# Tuning a minibinder against D-alanyl-D-alanine dipeptidase

The target is a D-alanyl-D-alanine dipeptidase from Bacteroidota, an enzyme that splits the dipeptide D-Ala-D-Ala. The site spans several loops and parts of neighboring helices and a strand.

Target sequence: MKYLLQLFTLLSVSSLLAQQNDFVLLRSLSNDFVFDMKYATPDNFLKQAVYDCGECYLRKSTAKALVKANEEFKSLGYRIKLFDCYRPLSVQKKMWKILPGTHYVANPAKGSKHNRGAAVDLTLVDAQGKELDMGTPFDFFGKKAHHTCMTLPKKVLENRKLLKDVLNKYNFKSIFSEWWHYEYRPEMQSKIEDFQWQCK

Starting binder, a helical protein of 85 residues: MEELARAMIEIVEYFIEEREFEGESEDDGDPIPPSLRDLFEGDLDAALRAFFEAPEEEYESLYEALSKVRISDLRALLARVRAAL

Structure prediction before any mutation:
């Protein structure tokens, strides 16, 4: 009885660790990223934190591809700044409860590519850590956030094109409505996940 | 014209991909509403300009309506726009 209970406990921990084995903390792979994990703070369109702390987990292949993209951005004098990464399904449900029935929050019954560990919300910063002008802030929902908006200043369009062209080289797909959102093509169909990372 | 046509292709491909990912098929969606009719059968260059140059609230209404159009009709729109390139 005693050894069966210990074995069951060890199997439960091993199963949880096995579920996390396909994920990696992005900052463990490179120090060249900037992080402004908006959903760990009230500074977002929901006006409240939905994570206990801001950490960027991604599927290993997604994270490795993003590191390579950031090496190219660095050679051009920029670095990636992350706003969001893997989002547990339970957090997606929390966001949906705050703002249900809008296209601003993906329905958790269908899920989001963020819940699969395959999507990032990001921008570029210069050598001083200043964000490039992308024409709108992160999570601005409207025509000006669309890649298909042609009435933005030339510099904004050039900055968005730089972000898109480099990320496309490394197999990230844009979506037309959000200039900051990119999905890693090989992992877009990956399983929706709900593991929670530990905060310190 | 080419820039607007490529933008329309990007939008319509996104709607089809997302709806098929969610399990929709060719027969799913709404009939073409009057507000979008010219995209499908009118002067395409004029229809594209009207769509993309619409004031913001009208533009949002138009792309919301477009997102719900029958998938087979969206594919016909793609073919039409691509043929104009």
């Amino acid at each position: 009885m005693k050894y069966l209970l210990q074995l069951f406990t060890l199997l439960s921990v091993s199963s949880l660790l096995a579920q996390q084995n396909d994920f990696v903390l992005l900052r463990s792979l490179s120090n060249d990223f900037v992080f402004d994990m908006k959903y760990a703070t009230p500074d977002n369109f929901l006006k409240q934190a939905v994570y206990d702390c801001g950490e960027c987990y991604l599927r290993k292949s997604t994270a490795k591809a993003l590191v390579k993209a950031n090496e190219e951005f660095k050679s051009l004098g920029y670095r990636i700044k992350l706003f969001d990464c893997y989002r547990p399904l339970s957090v997606q449900k929390k966001m949906w409860k705050i703002l249900p029935g809008t296209h601003y929050v993906a329905n958790p019954a269908k899920g989001s590519k963020h819940n699969r560990g395959a999507a990032v919300d990001l921008t570029l910063v210069d050598a001083q850590g200043k964000e490039l002008d992308m024409g709108t802030p992160f999570d601005f929902f409207g025509k000006k956030a669309h890649h298909t908006c042609m009435t933005l200043p030339k510099k904004v369009l050039e900055n968005r094109k730089l972000l898109k062209d480099v990320l496309n080289k490394y197999n990230f797909k844009s979506i037309f409505s959000e200039w900051w959102h990119y999905e890693y093509r090989p992992e877009m169909q990956s399983k929706i996940e709900d593991f929670q990372w530990q905060c310190k | 014209m080419e820039e607007l046509a490529r933008a329309m292709i990007e939008i319509v491909e996104y709607f089809i991909e997302e709806r098929e990912f969610e399990g929709e098929s060719e027969d799913d969606g709404d009939p073409i509403p009057p507000s979008l009719r010219d995209l499908f059968e009118g002067d395409l260059d004029a229809a594209l300009r009207a769509f993309f140059e619409a004031p913001e609230e009208e533009y949002e209404s138009l792309y919301e309506a477009l997102s719900k159009v029958r998938i087979s009709d969206l594919r016909a729109l793609l073919a039409r726009v691509r043929a104009a390139l």

All structures and effects here are computed, with none measured in the lab. Each step makes one mutation in the baseline, the best binder so far.

## Step 1: Glu3→Ile

Glu3, in the binder's first helix, rests against target Met150. After Glu3→Ile, the binder is predicted to lose affinity relative to the baseline. Isoleucine touches the same methionine, so the contacts don't explain the loss.

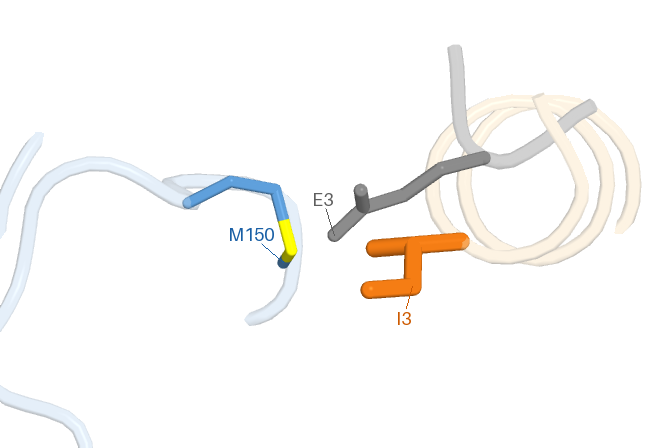
Glu3→Ile beside target Met150, with the old side chain gray, the new one orange and the target's residues blue. Throughout, dashed lines are the polar contacts of just the one model drawn; only those that persist from model to model count as bonds in the text.

## Step 2: Phe52→Tyr

Phe52, in helix 3, hydrogen-bonds through its backbone to target Lys143. In the model, Phe52→Tyr seems to diminish affinity. Tyrosine keeps that bond and reaches target Thr148, but binder Glu3 and Phe15 lose touch with target Met150 and Phe176, respectively. Those losses may outweigh the gains, which include a salt bridge from binder Glu18 to target Lys110.

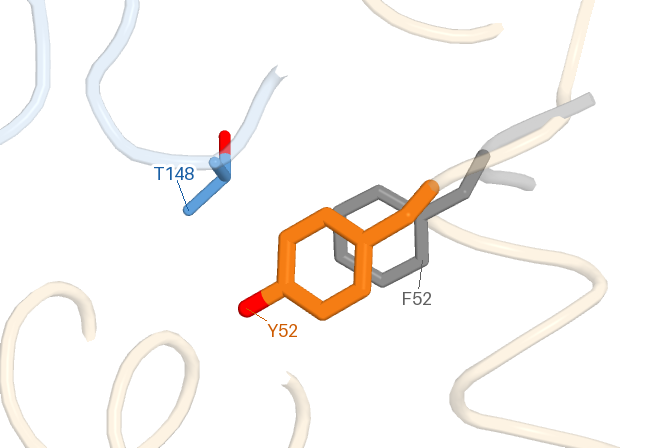
Phe52→Tyr next to target Thr148.

## Step 3: Tyr14→Asn

Tyr14, in helix 1, lies against target Ile175 and Phe176. Modeling suggests that, upon Tyr14→Asn, the binder loses affinity. Asparagine finds no steady partner, and binder Ile11, Phe15 and Tyr63 also shed contacts. The short amide probably offers too little in exchange for the ring.

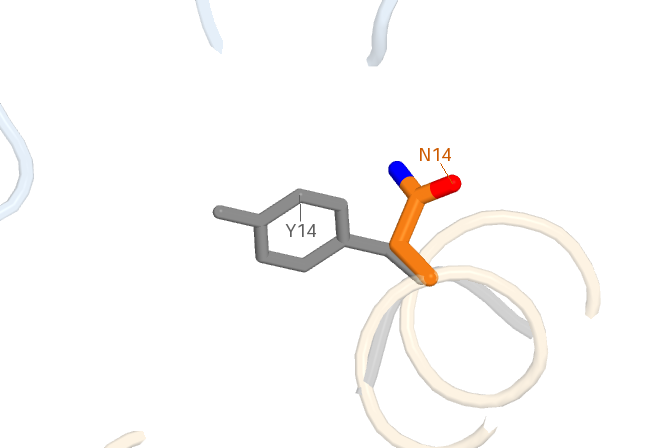
Tyr14→Asn, with the old binder laid onto the new pose.

## Step 4: Ile11→Ser

The change is Ile11→Ser, where helix 1 meets target Thr148 and Phe176. The predicted effect is a looser hold. Serine only grazes those residues, likely because it is too small and polar to replace isoleucine's packing.

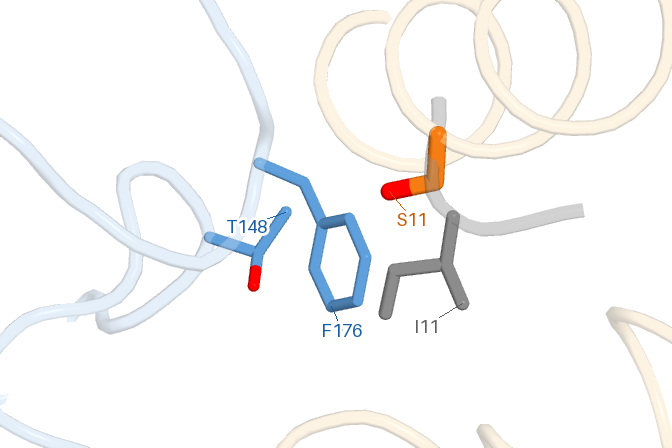
Ile11→Ser with target Thr148 and Phe176.

## Step 5: Tyr14→Asp

Tyr14 still leans on target Ile175 and Phe176. Introducing Tyr14→Asp raises predicted affinity, and this variant becomes the baseline. Aspartate forms a salt bridge with target Lys173 and hydrogen-bonds to the backbone of Phe176 while still packing against that residue. Asparagine is nearly the same size and fares poorly, which points to the negative charge as the useful feature.

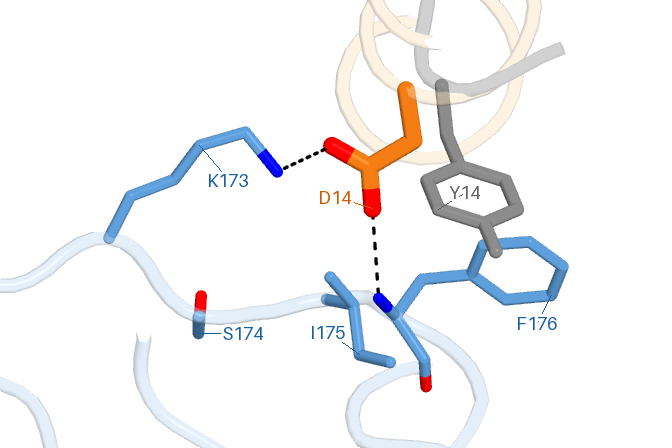
Tyr14→Asp among target Lys173, Ser174, Ile175 and Phe176.

## Step 6: Ile11→Phe

Ile11 nestles against target Thr148 and Phe176. After Ile11→Phe, the binder shows a large loss in computed affinity. It can no longer be placed on the target with confidence, so a ring too bulky for the space is only a plausible guess.

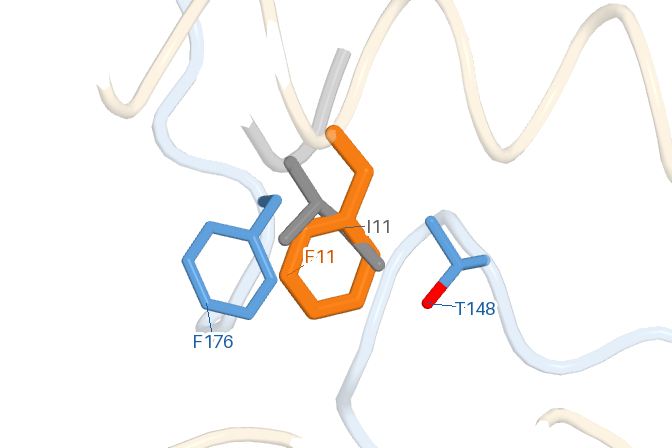
Ile11→Phe beside target Thr148 and Phe176.

## Step 7: Tyr59→Gln

Tyr59, in helix 4, touches target Lys143 and His146, hydrogen-bonding to the latter. Tyr59→Gln seems to leave predicted affinity about intact, and the baseline keeps tyrosine. Glutamine gives up His146 but hydrogen-bonds to Lys143, while binder Ala54 loses its bond to that lysine and Glu56 its packing. The changes may roughly cancel.

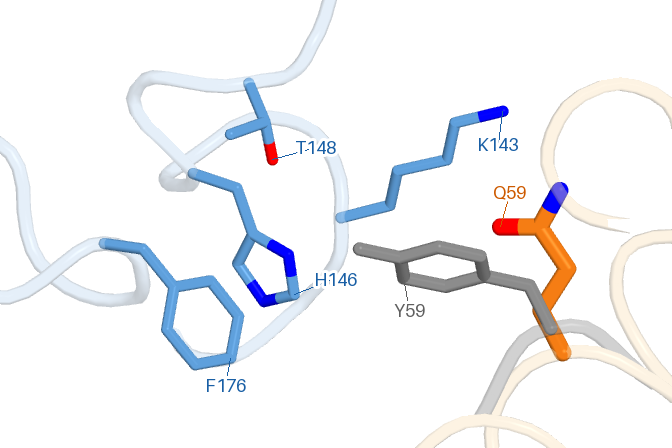
Tyr59→Gln with target Lys143, His146, Thr148 and Phe176.

## Step 8: Phe21→Thr

Phe21, late in helix 1, presses against target Lys113, Arg116 and Gln189. Modeling suggests that Phe21→Thr costs a great deal of affinity. Threonine merely brushes Gln189, and binder Glu18 loses its salt bridge to Lys113. The side chain is probably too short for this patch.

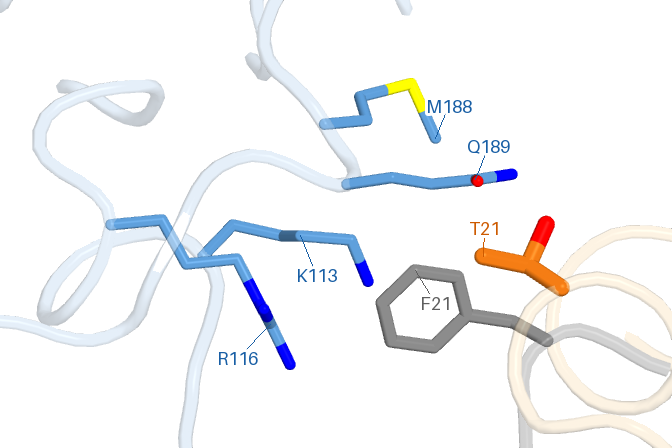
Phe21→Thr near target Lys113, Arg116, Met188 and Gln189.

## Step 9: Ile11→Tyr

The change is Ile11→Tyr, at the contact with target Thr148 and Phe176. The expected hold is far looser. As with phenylalanine, no reliable binding arrangement emerges, which hints that there is little room for a ring.

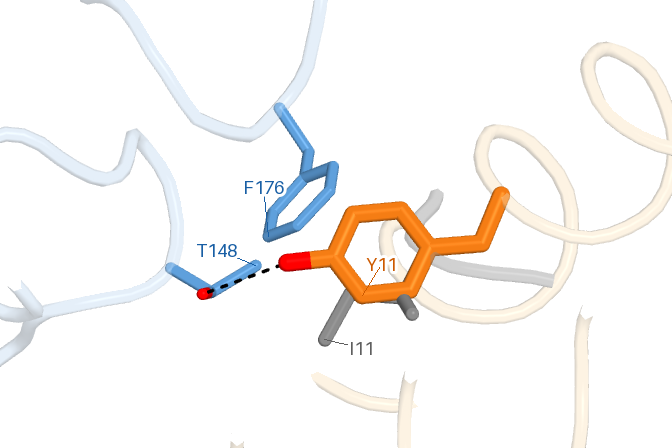
Ile11→Tyr next to target Thr148 and Phe176.

## Step 10: Phe21→Glu

The ring of Phe21 spans target Lys113, Arg116 and Gln189. Introducing Phe21→Glu sharply lowers predicted affinity, even though glutamate forms a salt bridge with Lys113 and a hydrogen bond with Gln189. The Arg116 contact disappears, binder Glu18 loses Lys113, and binder Glu10 leaves target Phe176. The new charge pair may simply displace an existing one.

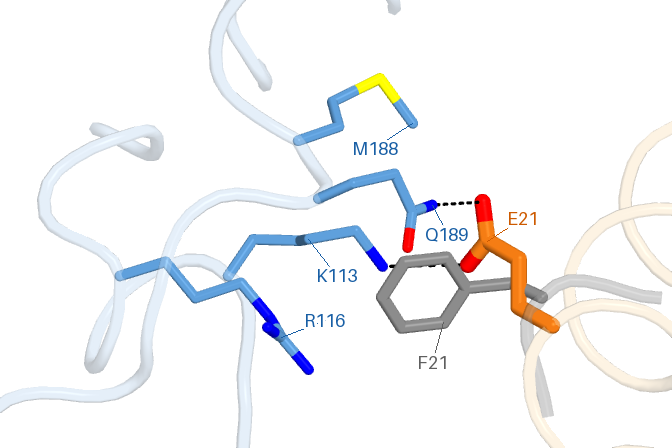
Phe21→Glu among target Lys113, Arg116, Met188 and Gln189.

## Step 11: Asp14→His

Asp14 pairs with target Lys173 and bonds to the backbone of Phe176. After Asp14→His, predicted affinity falls far below the baseline's. Histidine lies against target Ile175 and Phe176, as tyrosine does, but makes neither polar link. This supports the idea that charge matters more than ring packing here.

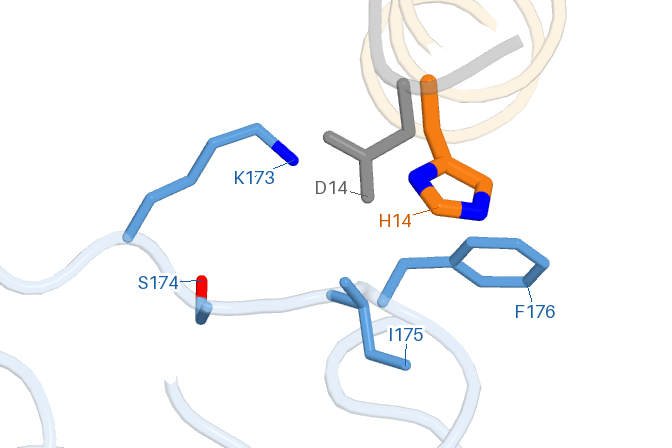
Asp14→His with target Lys173, Ser174, Ile175 and Phe176.

## Step 12: Tyr63→Gln

In the current baseline, Tyr63 of helix 4 contacts target His146 and Phe176. Tyr63→Gln seems to enhance modeled affinity and is carried forward alongside Asp14. Glutamine keeps only the Phe176 contact. No new interaction explains the gain, though a slimmer side chain may fit more easily.

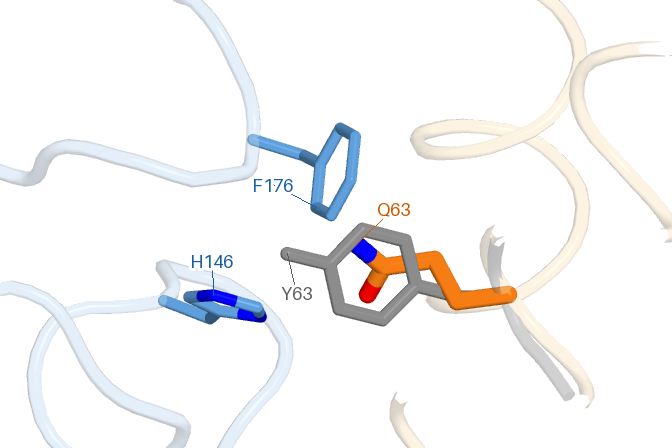
Tyr63→Gln beside target His146 and Phe176.

## Step 13: Ala7→Leu

Ala7, in helix 1, sits against target Thr148. Modeling suggests that, upon Ala7→Leu, affinity drops steeply. Leucine adds a contact with target Met150, but binder Leu4 loses that methionine and binder Glu10 loses Thr148. The extra bulk probably crowds its neighbors off the surface.

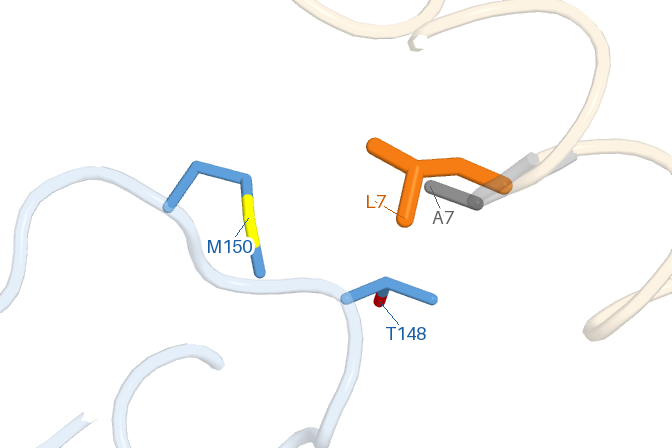
Ala7→Leu with target Thr148 and Met150.

## Step 14: Ile11→Tyr with Gln63

The change is again Ile11→Tyr, facing target Thr148 and Phe176, now in a binder carrying Gln63. The predicted hold is much looser. Once more the model cannot settle on a placement, so the smaller residue at position 63 apparently does not make room.

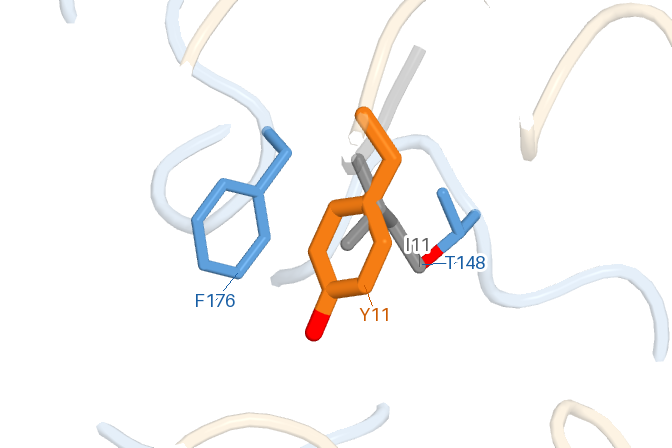
Ile11→Tyr near target Thr148 and Phe176.

## Step 15: Phe21→Gln

Phe21 still covers target Lys113, Arg116 and Gln189. Introducing Phe21→Gln keeps computed affinity about level, and phenylalanine stays in the baseline. Glutamine hydrogen-bonds to Lys113 and rests on Gln189. The Arg116 contact and binder Glu18's salt bridge vanish here too, so those losses alone are unlikely to explain the threonine and glutamate results. The position may need reach without a negative charge.

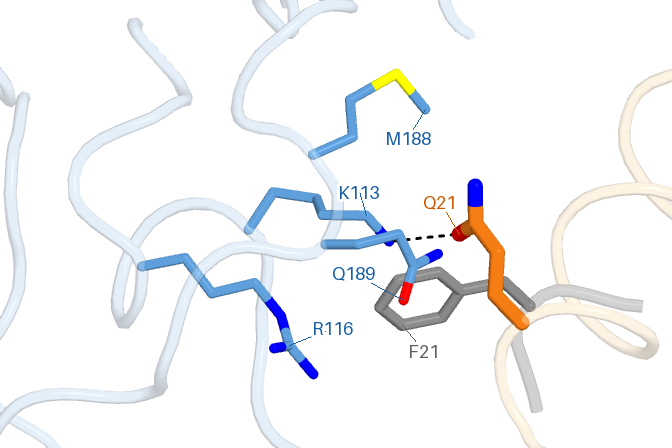
Phe21→Gln with target Lys113, Arg116, Met188 and Gln189.

## Step 16: Gln63→Leu

Gln63 touches target Phe176. After Gln63→Leu, the binder is predicted to gain affinity, and the mutation is kept. Leucine holds the same contact, although binder Ala54 loses its backbone bond to target Lys143. A nonpolar side chain of similar size likely suits the aromatic ring better than an amide does.

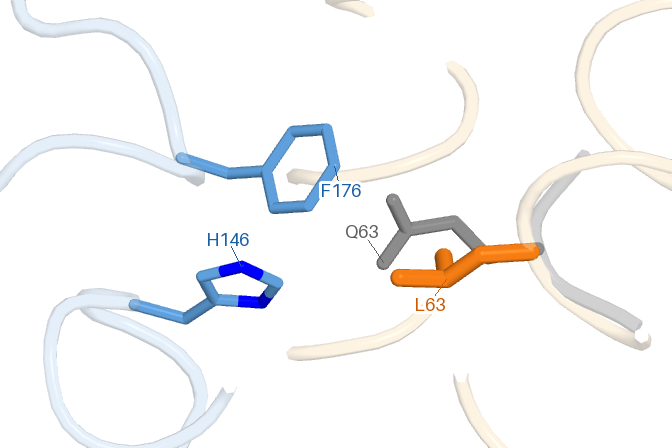
Gln63→Leu beside target His146 and Phe176.

## The resulting binder

The best design overall carries Tyr14→Asp and Tyr63→Leu, and it is predicted to bind far better than the start.

Final sequence: MEELARAMIEIVEDFIEEREFEGESEDDGDPIPPSLRDLFEGDLDAALRAFFEAPEEEYESLLEALSKVRISDLRALLARVRAAL

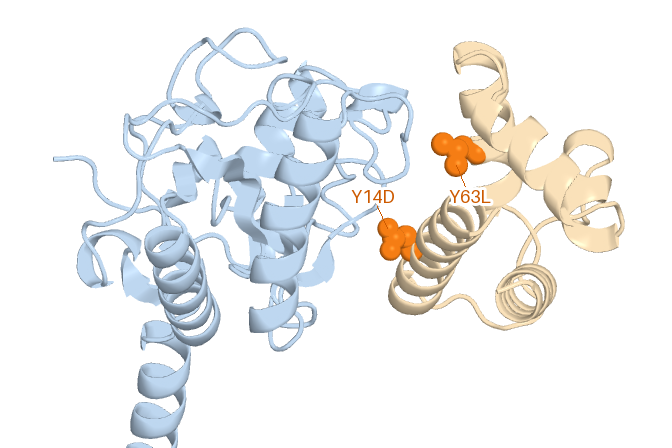
The final complex, with the target pale blue, the binder pale orange and side chains that differ from the start as orange spheres.

## What this target wants

The predictions favor a binder that gathers around target Thr148 and Phe176 with modestly sized nonpolar side chains: alanine at position 7, isoleucine at 11 and leucine at 63. Beside them, they favor aspartate at 14, which reaches both target Lys173 and the Phe176 backbone.

Binder position 21 does best with a long or broad uncharged residue, glutamine or phenylalanine, against target Lys113 and Gln189. Position 59 accepts tyrosine or glutamine beside target Lys143, and the binder's Glu3 and Phe52 are preferred to the one alternative tried for each.

The largest predicted penalties come from aromatic rings at 11, leucine at 7, histidine in place of aspartate at 14, and threonine or glutamate at 21. Serine at 11 and asparagine at 14 are also worth avoiding. A nearby target lysine is not enough reason to add an acid: the models form a salt bridge at both 14 and 21, but favor it only at 14.